How does a small antibody hold on to a surface that is part greasy and part charged? This site on bacterial dephospho-CoA kinase mixes aromatic and aliphatic side chains with several acids and an arginine. A binder has to cover the former without stranding the latter away from water or a partner.

The target: MITIGITGIIGSGKTTACAALKARGIPVIDLDALAKETLTLAEVHEEIQREFGSGLVADGMIVVEKLKDIVFTDREKLRRLESITHPRVRDELWRQVDEFARAGERAVIIDGPLLFETGLYAKLDRTVVVTADMDMVRERLKARGMDPDDIEKRISNQIPLKEKEEAADYVLFNNGTREDLDRNIEALLERINEWEVRTRCTSTT

The starting nanobody: QVQLQESGGGLVQPGGSLRLSCAASGTVDSKGIMGWYRQAPGKERELVASILGNKYTAYAESVEGRFTISRDNVKNTLYLQMNSLKPEDTAMYYCRDHKSRSWGQGTQVTVSS

Backbone model:
């Protein structure tokens, strides 16, 4: 089985692309969803409150807004939060990957916004970047109600899209209509099949 | 067509330092990803550090704060500065160019009291 990381910046349309691949029968593991599930664990609540203080859990749930405020401006605190959550997300990711492999799946998509920033790309067989023109990205985010200053802050906090494009094994363009995206998804599916065949041949020889 | 040659390994005491070098020949994408990996006997090869271009770095949790990856695109050389070395850091260290999927031959680092 081949593992494929899909990434892109906020507003590039990565979620739409992953949904289209899933609709064509490729399993998708959503790292953001795994991270959210980690925040529901009682032992994680205890560790978070030990590190960052009481009052971060209400009604058995993390008060996400308070936690975001604590780590937003302090990189050391963000790293400490990540040291609590990342090991659990990583363990669950590889558990699900292994489950799909045993089920006979030929490919699995790992959907993660930070594949390059975290180094996760190095544990995957291939990487795909979903890209769009930056003007289109900004317009999509404005249409979703984001403040222009927040848009620029979010863009600046990630590795620039052009640098991810240079590093990735495949670039999936999302600048056009839904029909354009569907054609580009079909081309990507053909490339995924080629990669999977090469991986099987390399592994058996 | 990328060829990679590691150097700078050796025997060092715990708490010591080493600087690994990886000389690249051929066409290396200066905007691409390079990395240092290590493999201890009987273990799988693991990522130690990666760099995208000469700017964006990532580290394994076990080496963060002790190791520093850097890259000189003029010299076509990748570096790993290893400080506060521990016996657990004992391994064969490999350089990799992600785009070409090329590996170096490795350099041995042994941390022993």
């Amino acid at each position: 089985m081949i593992t494929i990381g899909i990434t892109g910046i906020i507003g590039s349309g990565k979620t739409t692309a992953c949904a289209a691949l899933k609709a064509r029968g490729i399993p998708v593991i959503d790292l953001d969803a795994l991270a959210k599930e980690t925040l529901t664990l009682a032992e994680v609540h205890e560790e978070i409150q030990r590190e960052f203080g009481s009052g971060l859990v209400a009604d058995g749930m993390i008060v996400v807004e308070k936690l975001k405020d604590i780590v937003f401006t302090d990189r050391e605190k963000l790293r400490r939060l990540e040291s609590i959550t990342h090991p659990r997300v990583r363990d669950e990711l590889w558990r699900q990957v292994d489950e799909f492999a045993r089920a006979g799946e030929r490919a699995v998509i790992i959907d993660g916004p930070l594949l390059f920033e975290t180094g996760l790309y190095a544990k995957l067989d291939r990487t795909v970047v979903v890209t769009a023109d930056m003007d289109m990205v900004r317009e999509r985010l404005k249409a979703r109600g984001m403040d222009p200053d927040d848009i620029e802050k979010r863009i600046s906090n990630q590795i620039p899209l052009k640098e991810k494009e240079e590093a990735a094994d495949y670039v999936l363009f999302n600048n056009g209509t839904r029909e354009d995206l569907d054609r580009n998804i079909e081309a990507l599916l053909e490339r995924i099949n080629e990669w999977e065949v090469r991986t099987r041949c390399t592994s058996t020889t | 067509q990328v060829q990679l040659q590691e150097s700078g390994g050796g025997l060092v005491q715990p708490g010591g330092s080493l600087r690994l070098s990886c000389a690249a020949s051929g066409t290396v994408d200066s905007k691409g990803i390079m990395g240092w990996y290590r493999q201890a006997p009987g273990k799988e090869r693991e990522l130690v550090a990666s760099i995208l271009g000469n700017k964006y770095t990532a580290y394994a949790e076990s080496v963060e704060g002790r190791f520093t990856i850097s890259r000189d695109n003029v010299k076509n050389t990748l570096y790993l500065q290893m400080n506060s070395l521990k016996p657990e850091d004992t391994a064969m260290y490999y350089c990799r160019d992600h785009k070409s999927r090329s590996w170096g031959q490795g350099t041995q680092v042994t941390v022993s009291s």

Binder residues are numbered sequentially, without an antibody numbering scheme. Each variant is built on the best design so far, the current lead, and compared with it. All structures and binding effects here are computed, and only experiments could confirm them.

## Variant 1: position 101

In CDR3, Arg101 forms a salt bridge with the target's Asp169 and lies against its like-charged Arg126. Is there any binding penalty from Arg101 to Lys?

Prediction: None, and no bonus either. Lysine keeps the bridge and adds a hydrogen bond to the target's Asp125 backbone. Either positive side chain seems to serve, and the starting design remains the lead.

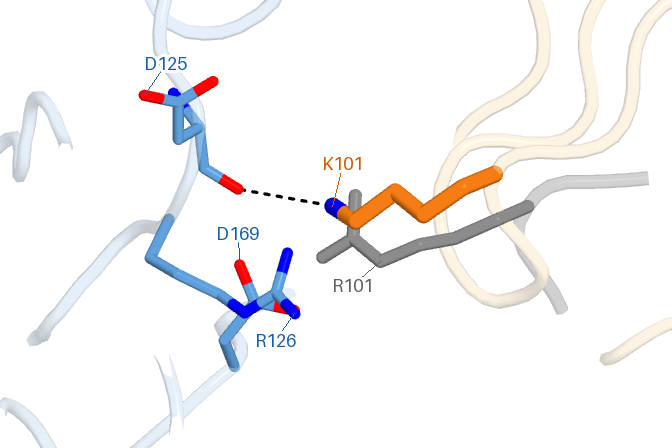
Arg101 to Lys beside Asp125, Arg126 and Asp169, with the old side chain gray, the new one orange and target residues blue. The close-ups each come from a single predicted structure, whose polar contacts are dashed; some don't hold up in repeat predictions, and the text doesn't count them.

## Variant 2: position 52

Leu52, in CDR2, rests against the target's Ile159 and Glu163. Should we expect Leu52 to Met to boost binding?

Prediction: No, expect little change. Methionine also reaches the target's Phe116 and Ala167, and the binder's Tyr56 gains a hydrogen bond to Glu163. The extra contacts bring no clear benefit, so leucine stays.

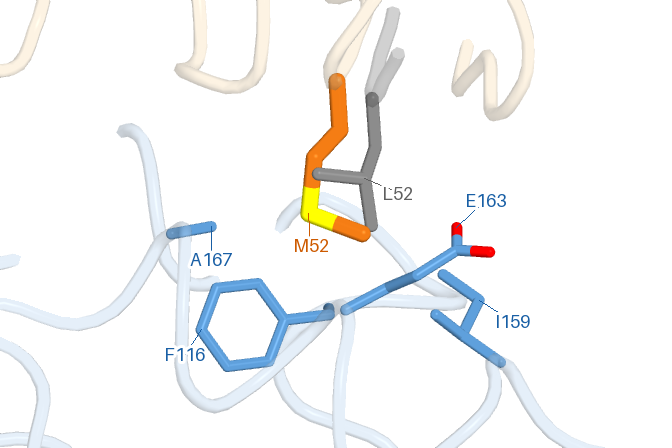
Leu52 to Met with the target's Phe116, Ile159, Glu163 and Ala167.

## Variant 3: positions 58 and 101

Ala58, in CDR2, only grazes the target from Phe116 to Gly119, while Arg101 pairs with Asp169. Does combining Ala58 to Leu with Arg101 to Lys damage the interface?

Prediction: No, it likely benefits binding. Leucine settles against the target's Thr118, and lysine keeps the salt bridge. Since lysine alone was neutral, leucine's added reach is the likelier cause. Both mutations enter the current lead.

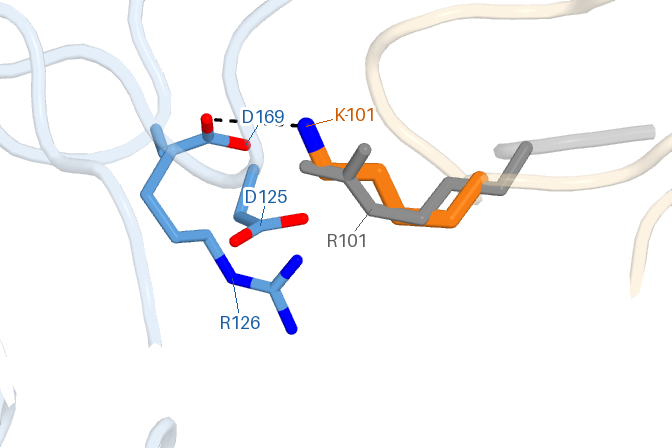
Arg101 to Lys with the target's Asp125, Arg126 and Asp169.

## Variant 4: position 56

In the current lead, CDR2's Tyr56 covers the target's Ile159, Pro160 and Glu163, hydrogen bonding to the last. Is Tyr56 to Ser predicted to bind more strongly?

Prediction: No, it appears to bind far more weakly. Serine retains the hydrogen bond and touches Ile159 but no longer reaches Pro160, suggesting that the ring's coverage matters more than its hydroxyl.

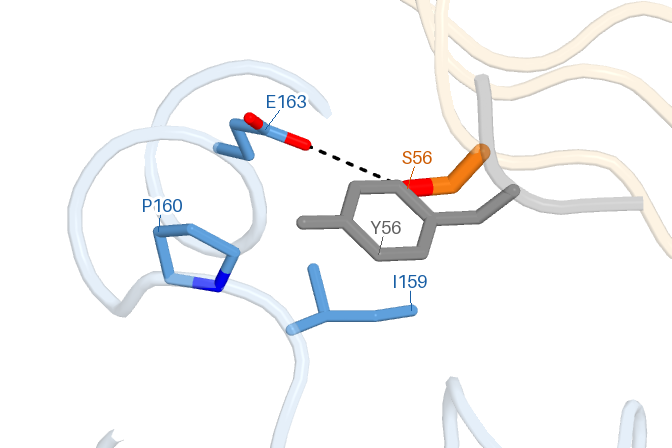
Tyr56 to Ser with the target's Ile159, Pro160 and Glu163.

## Variant 5: positions 32 and 58

Gly32, in CDR1, brushes the target's Ala167, and Leu58 meets its Thr118. Is there a cost to Gly32 to Ala plus Leu58 to Gly?

Prediction: Yes, a large one. The model finds no convincing bound arrangement. Removing leucine may sacrifice packing, and alanine may strain the loop, but their effects cannot be separated.

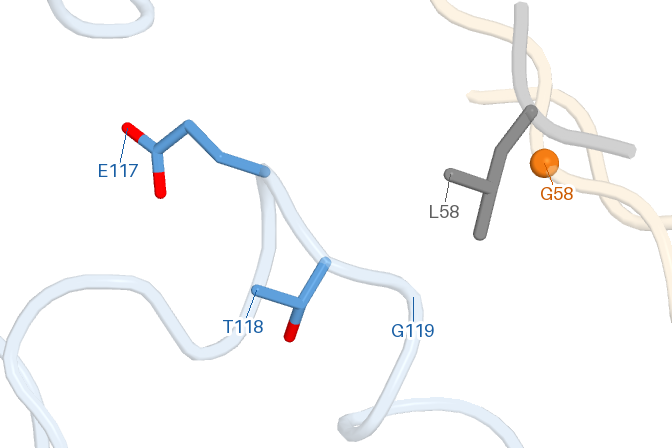
Leu58 to Gly with the target's Glu117, Thr118 and Gly119.

## Variant 6: positions 56 and 58

Tyr56 spans the target's Ile159, Pro160 and Glu163, while Leu58 contacts Thr118. Should Tyr56 to Gln with Leu58 to Tyr improve binding?

Prediction: No, expect a steep decline. The binder's placement becomes uncertain, leaving no reliable contacts to explain why. Either losing one ring or accommodating the other could be responsible.

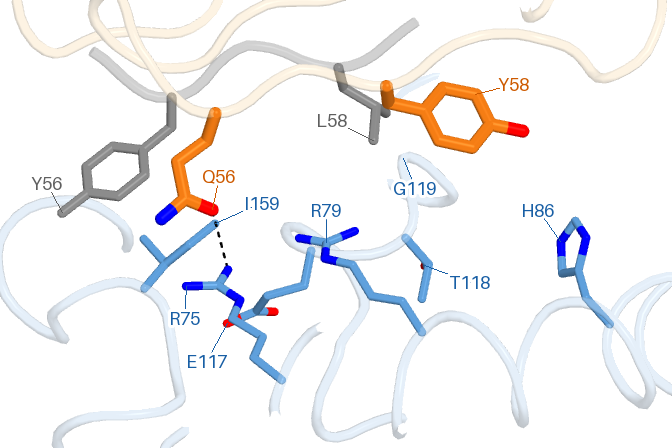
Tyr56 to Gln and Leu58 to Tyr, with target residues including Thr118, Gly119 and Ile159.

## Variant 7: positions 29 and 33

In CDR1, Asp29 sits at the fringe of the target's Glu166, and Ile33 nestles against its Phe116, Tyr121 and Ala167. Do Asp29 to Lys and Ile33 to Arg harm the interface?

Prediction: Yes, binding likely suffers badly, and no dependable complex emerges. Burying arginine's charge in a hydrophobic patch is a plausible cause, though neither mutation is tested alone.

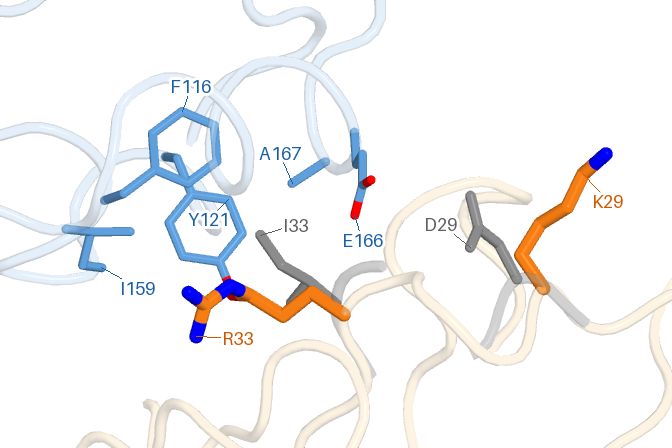
Asp29 to Lys and Ile33 to Arg, with target residues including Phe116, Tyr121, Glu166 and Ala167.

## Variant 8: position 56

Tyr56 offers both a broad face to the target's Ile159 and Pro160 and a hydrogen bond to Glu163. Is Tyr56 to Arg predicted to bind more tightly?

Prediction: No, it appears comparable. Arginine still covers Ile159 and Pro160 and forms a salt bridge with Glu163, so its long chain may stand in for the ring. Elsewhere, the binder's Lys31 loses its bridge to the target's Glu166, and Leu58 leaves Thr118. Tyrosine stays.

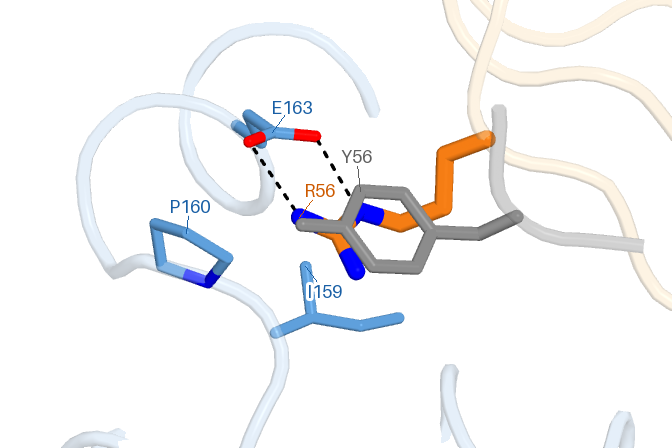
Tyr56 to Arg with the target's Ile159, Pro160 and Glu163.

## Variant 9: positions 33 and 50

Ile33 touches the target's Phe116, Tyr121 and Ala167, and CDR2's Ser50 hydrogen bonds to that same tyrosine. Any penalty from Ile33 to Val with Ser50 to Asp?

Prediction: Yes, a heavy one. Valine reaches only Tyr121, though aspartate preserves the hydrogen bond. The binder's Leu47 and Leu58 also lose the target's Ala122 and Thr118, respectively. Looser packing, a partly buried charge or both could explain it.

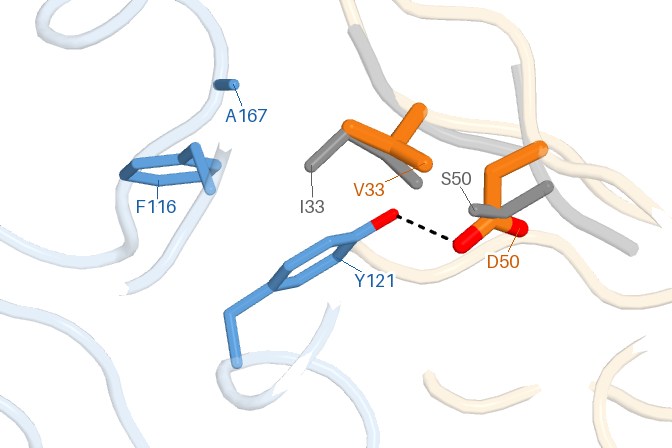
Ile33 to Val and Ser50 to Asp with the target's Phe116, Tyr121 and Ala167.

## Variant 10: position 101

Lys101 bridges to the target's Asp169 while lying beside its Arg126. Should we expect a boost from Lys101 to Asp?

Prediction: No, expect a decline. Aspartate finds no lasting partner, even with Arg126 nearby. The binder's Arg96 gains a hydrogen bond to the target's Ala122 backbone, but Leu58 slips off Thr118. A long, positive side chain seems better suited here.

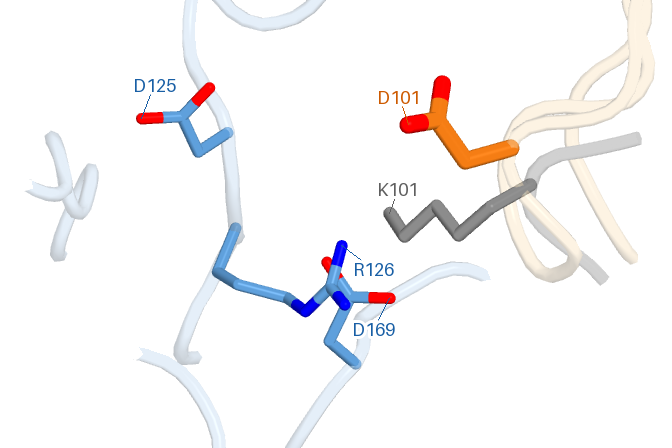
Lys101 to Asp with the target's Asp125, Arg126 and Asp169.

## Variant 11: position 56

Tyr56 lies across the target's Ile159, Pro160 and Glu163. Does Tyr56 to Val weaken the interface?

Prediction: Yes, binding likely suffers severely. The model cannot place the binder with confidence. Valine is hydrophobic but probably too short to span this surface.

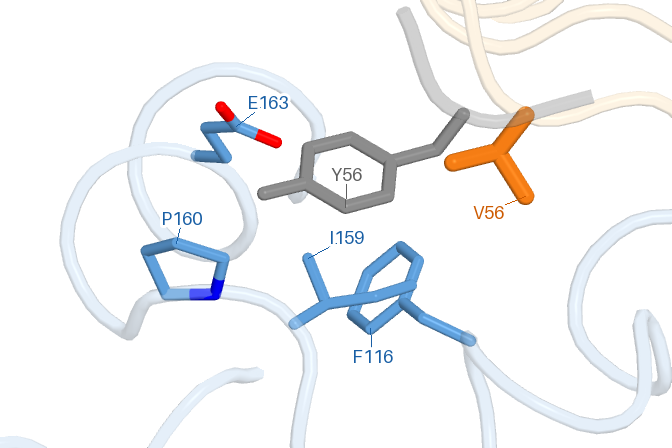
Tyr56 to Val with the target's Phe116, Ile159, Pro160 and Glu163.

## Variant 12: position 56

Tyr56 hydrogen bonds to the target's Glu163 and shelters Ile159 and Pro160. Is the Tyr56 to Asn variant predicted to bind more strongly?

Prediction: No, it appears weaker. Asparagine touches only Ile159. The binder's Lys55 picks up a salt bridge with Glu163, which may explain why the loss is smaller than with serine or valine.

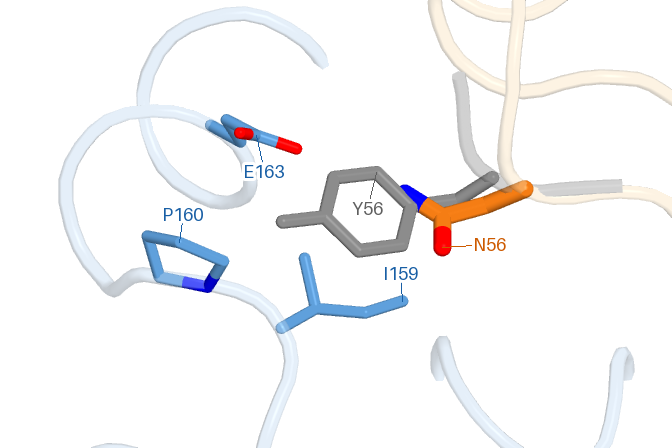
Tyr56 to Asn with the target's Ile159, Pro160 and Glu163.

## Variant 13: positions 56 and 58

Tyr56 donates its hydrogen bond to the target's Glu163, and Leu58 leans on Thr118. Is there a penalty for Tyr56 to Phe with Leu58 to Ile?

Prediction: None, but no gain either. Phenylalanine covers Ile159, Pro160 and Glu163 without that bond, and isoleucine touches Thr118 and Gly119. The hydroxyl looks dispensable, at least in this pairing. The current lead stands.

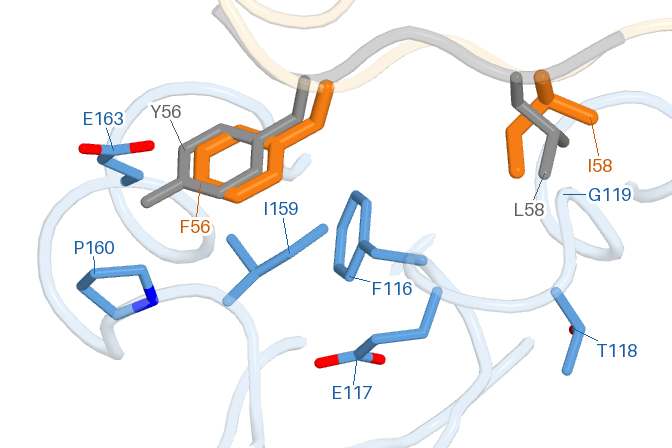
Tyr56 to Phe and Leu58 to Ile, with target residues including Thr118, Gly119, Ile159, Pro160 and Glu163.

## Variant 14: position 31

Lys31, in CDR1, lies along the target's Glu166 and forms a salt bridge with it. Should Lys31 to Asp strengthen binding?

Prediction: No, expect it to weaken. Aspartate stays against Glu166, so repulsion probably replaces attraction.

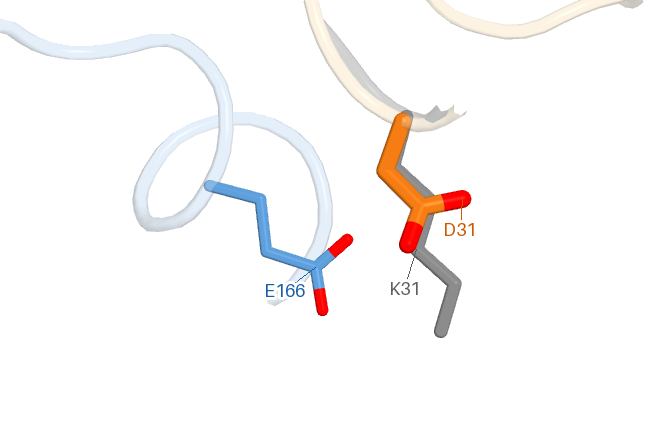
Lys31 to Asp with the target's Glu166.

## Variant 15: position 98

His98, in CDR3, rests on the target's Tyr121. Does His98 to Gln damage the interface?

Prediction: No, binding likely improves. Glutamine keeps the Tyr121 contact, while Lys31 loses its bridge to the target's Glu166 and the binder's Asp29 sits near that acid. These contacts do not explain the gain. Gln98 joins the current lead.

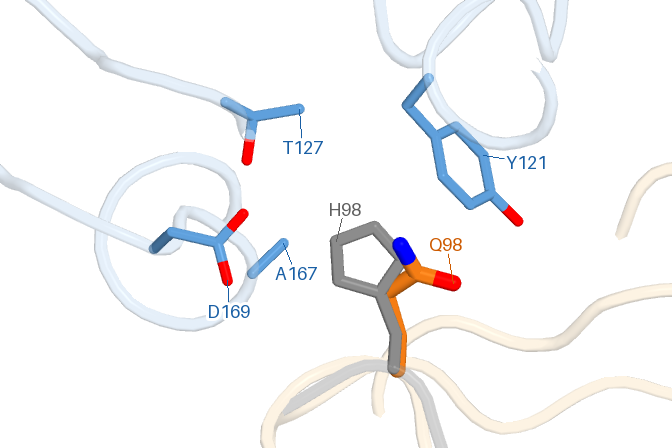
His98 to Gln with the target's Tyr121, Thr127, Ala167 and Asp169.

## Variant 16: position 50

Ser50 hydrogen bonds to the target's Tyr121. Is Ser50 to Ala predicted to bind more strongly?

Prediction: No, it appears to bind more weakly. Alanine hardly meets Tyr121, and the missing hydrogen bond is the likely reason. Serine stays.

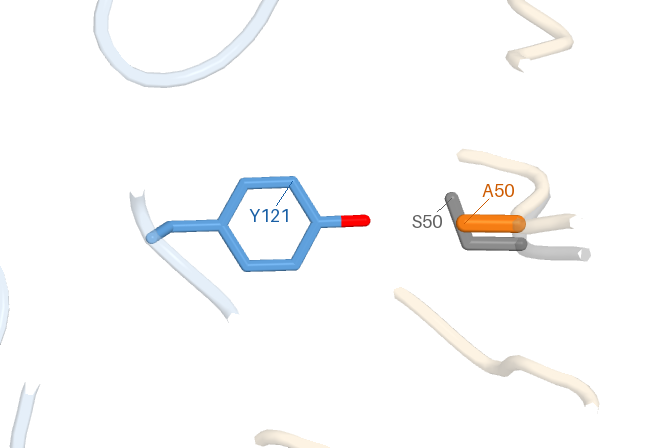
Ser50 to Ala with the target's Tyr121.

## What this target wants

The best design is variant 15, carrying Ala58 to Leu, His98 to Gln and Arg101 to Lys. It is predicted to bind far better than the start, with moderate confidence in the modelled interface.

Its sequence: QVQLQESGGGLVQPGGSLRLSCAASGTVDSKGIMGWYRQAPGKERELVASILGNKYTLYAESVEGRFTISRDNVKNTLYLQMNSLKPEDTAMYYCRDQKSKSWGQGTQVTVSS

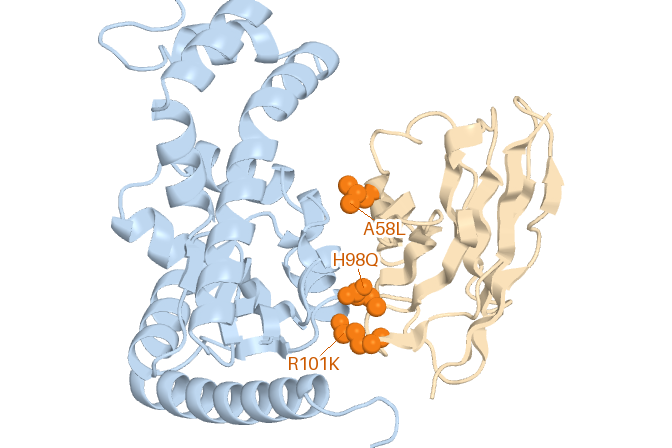
The final complex, with the target pale blue, the binder pale orange and side chains that differ from the start as orange spheres.

The predictions favor surrounding the target's Tyr121 with hydrophobic Ile33, a hydrogen bond from Ser50, and Gln98. Binder position 56 needs a large side chain, aromatic or arginine, that spans the target's Ile159, Pro160 and Glu163. Leucine or methionine suits position 52. Leucine or isoleucine appears to suit 58, although its contact with the target's Thr118 comes and goes and is not a steady feature of the final model.

Around that core, the predictions favor lysine at 31, facing the target's Glu166, and lysine or arginine at 101, facing its Asp169. They argue against acids at those positions, short side chains at 56 and removing the hydroxyl at 50. More tentatively, since the evidence comes from paired mutations, avoid shrinking or charging Ile33.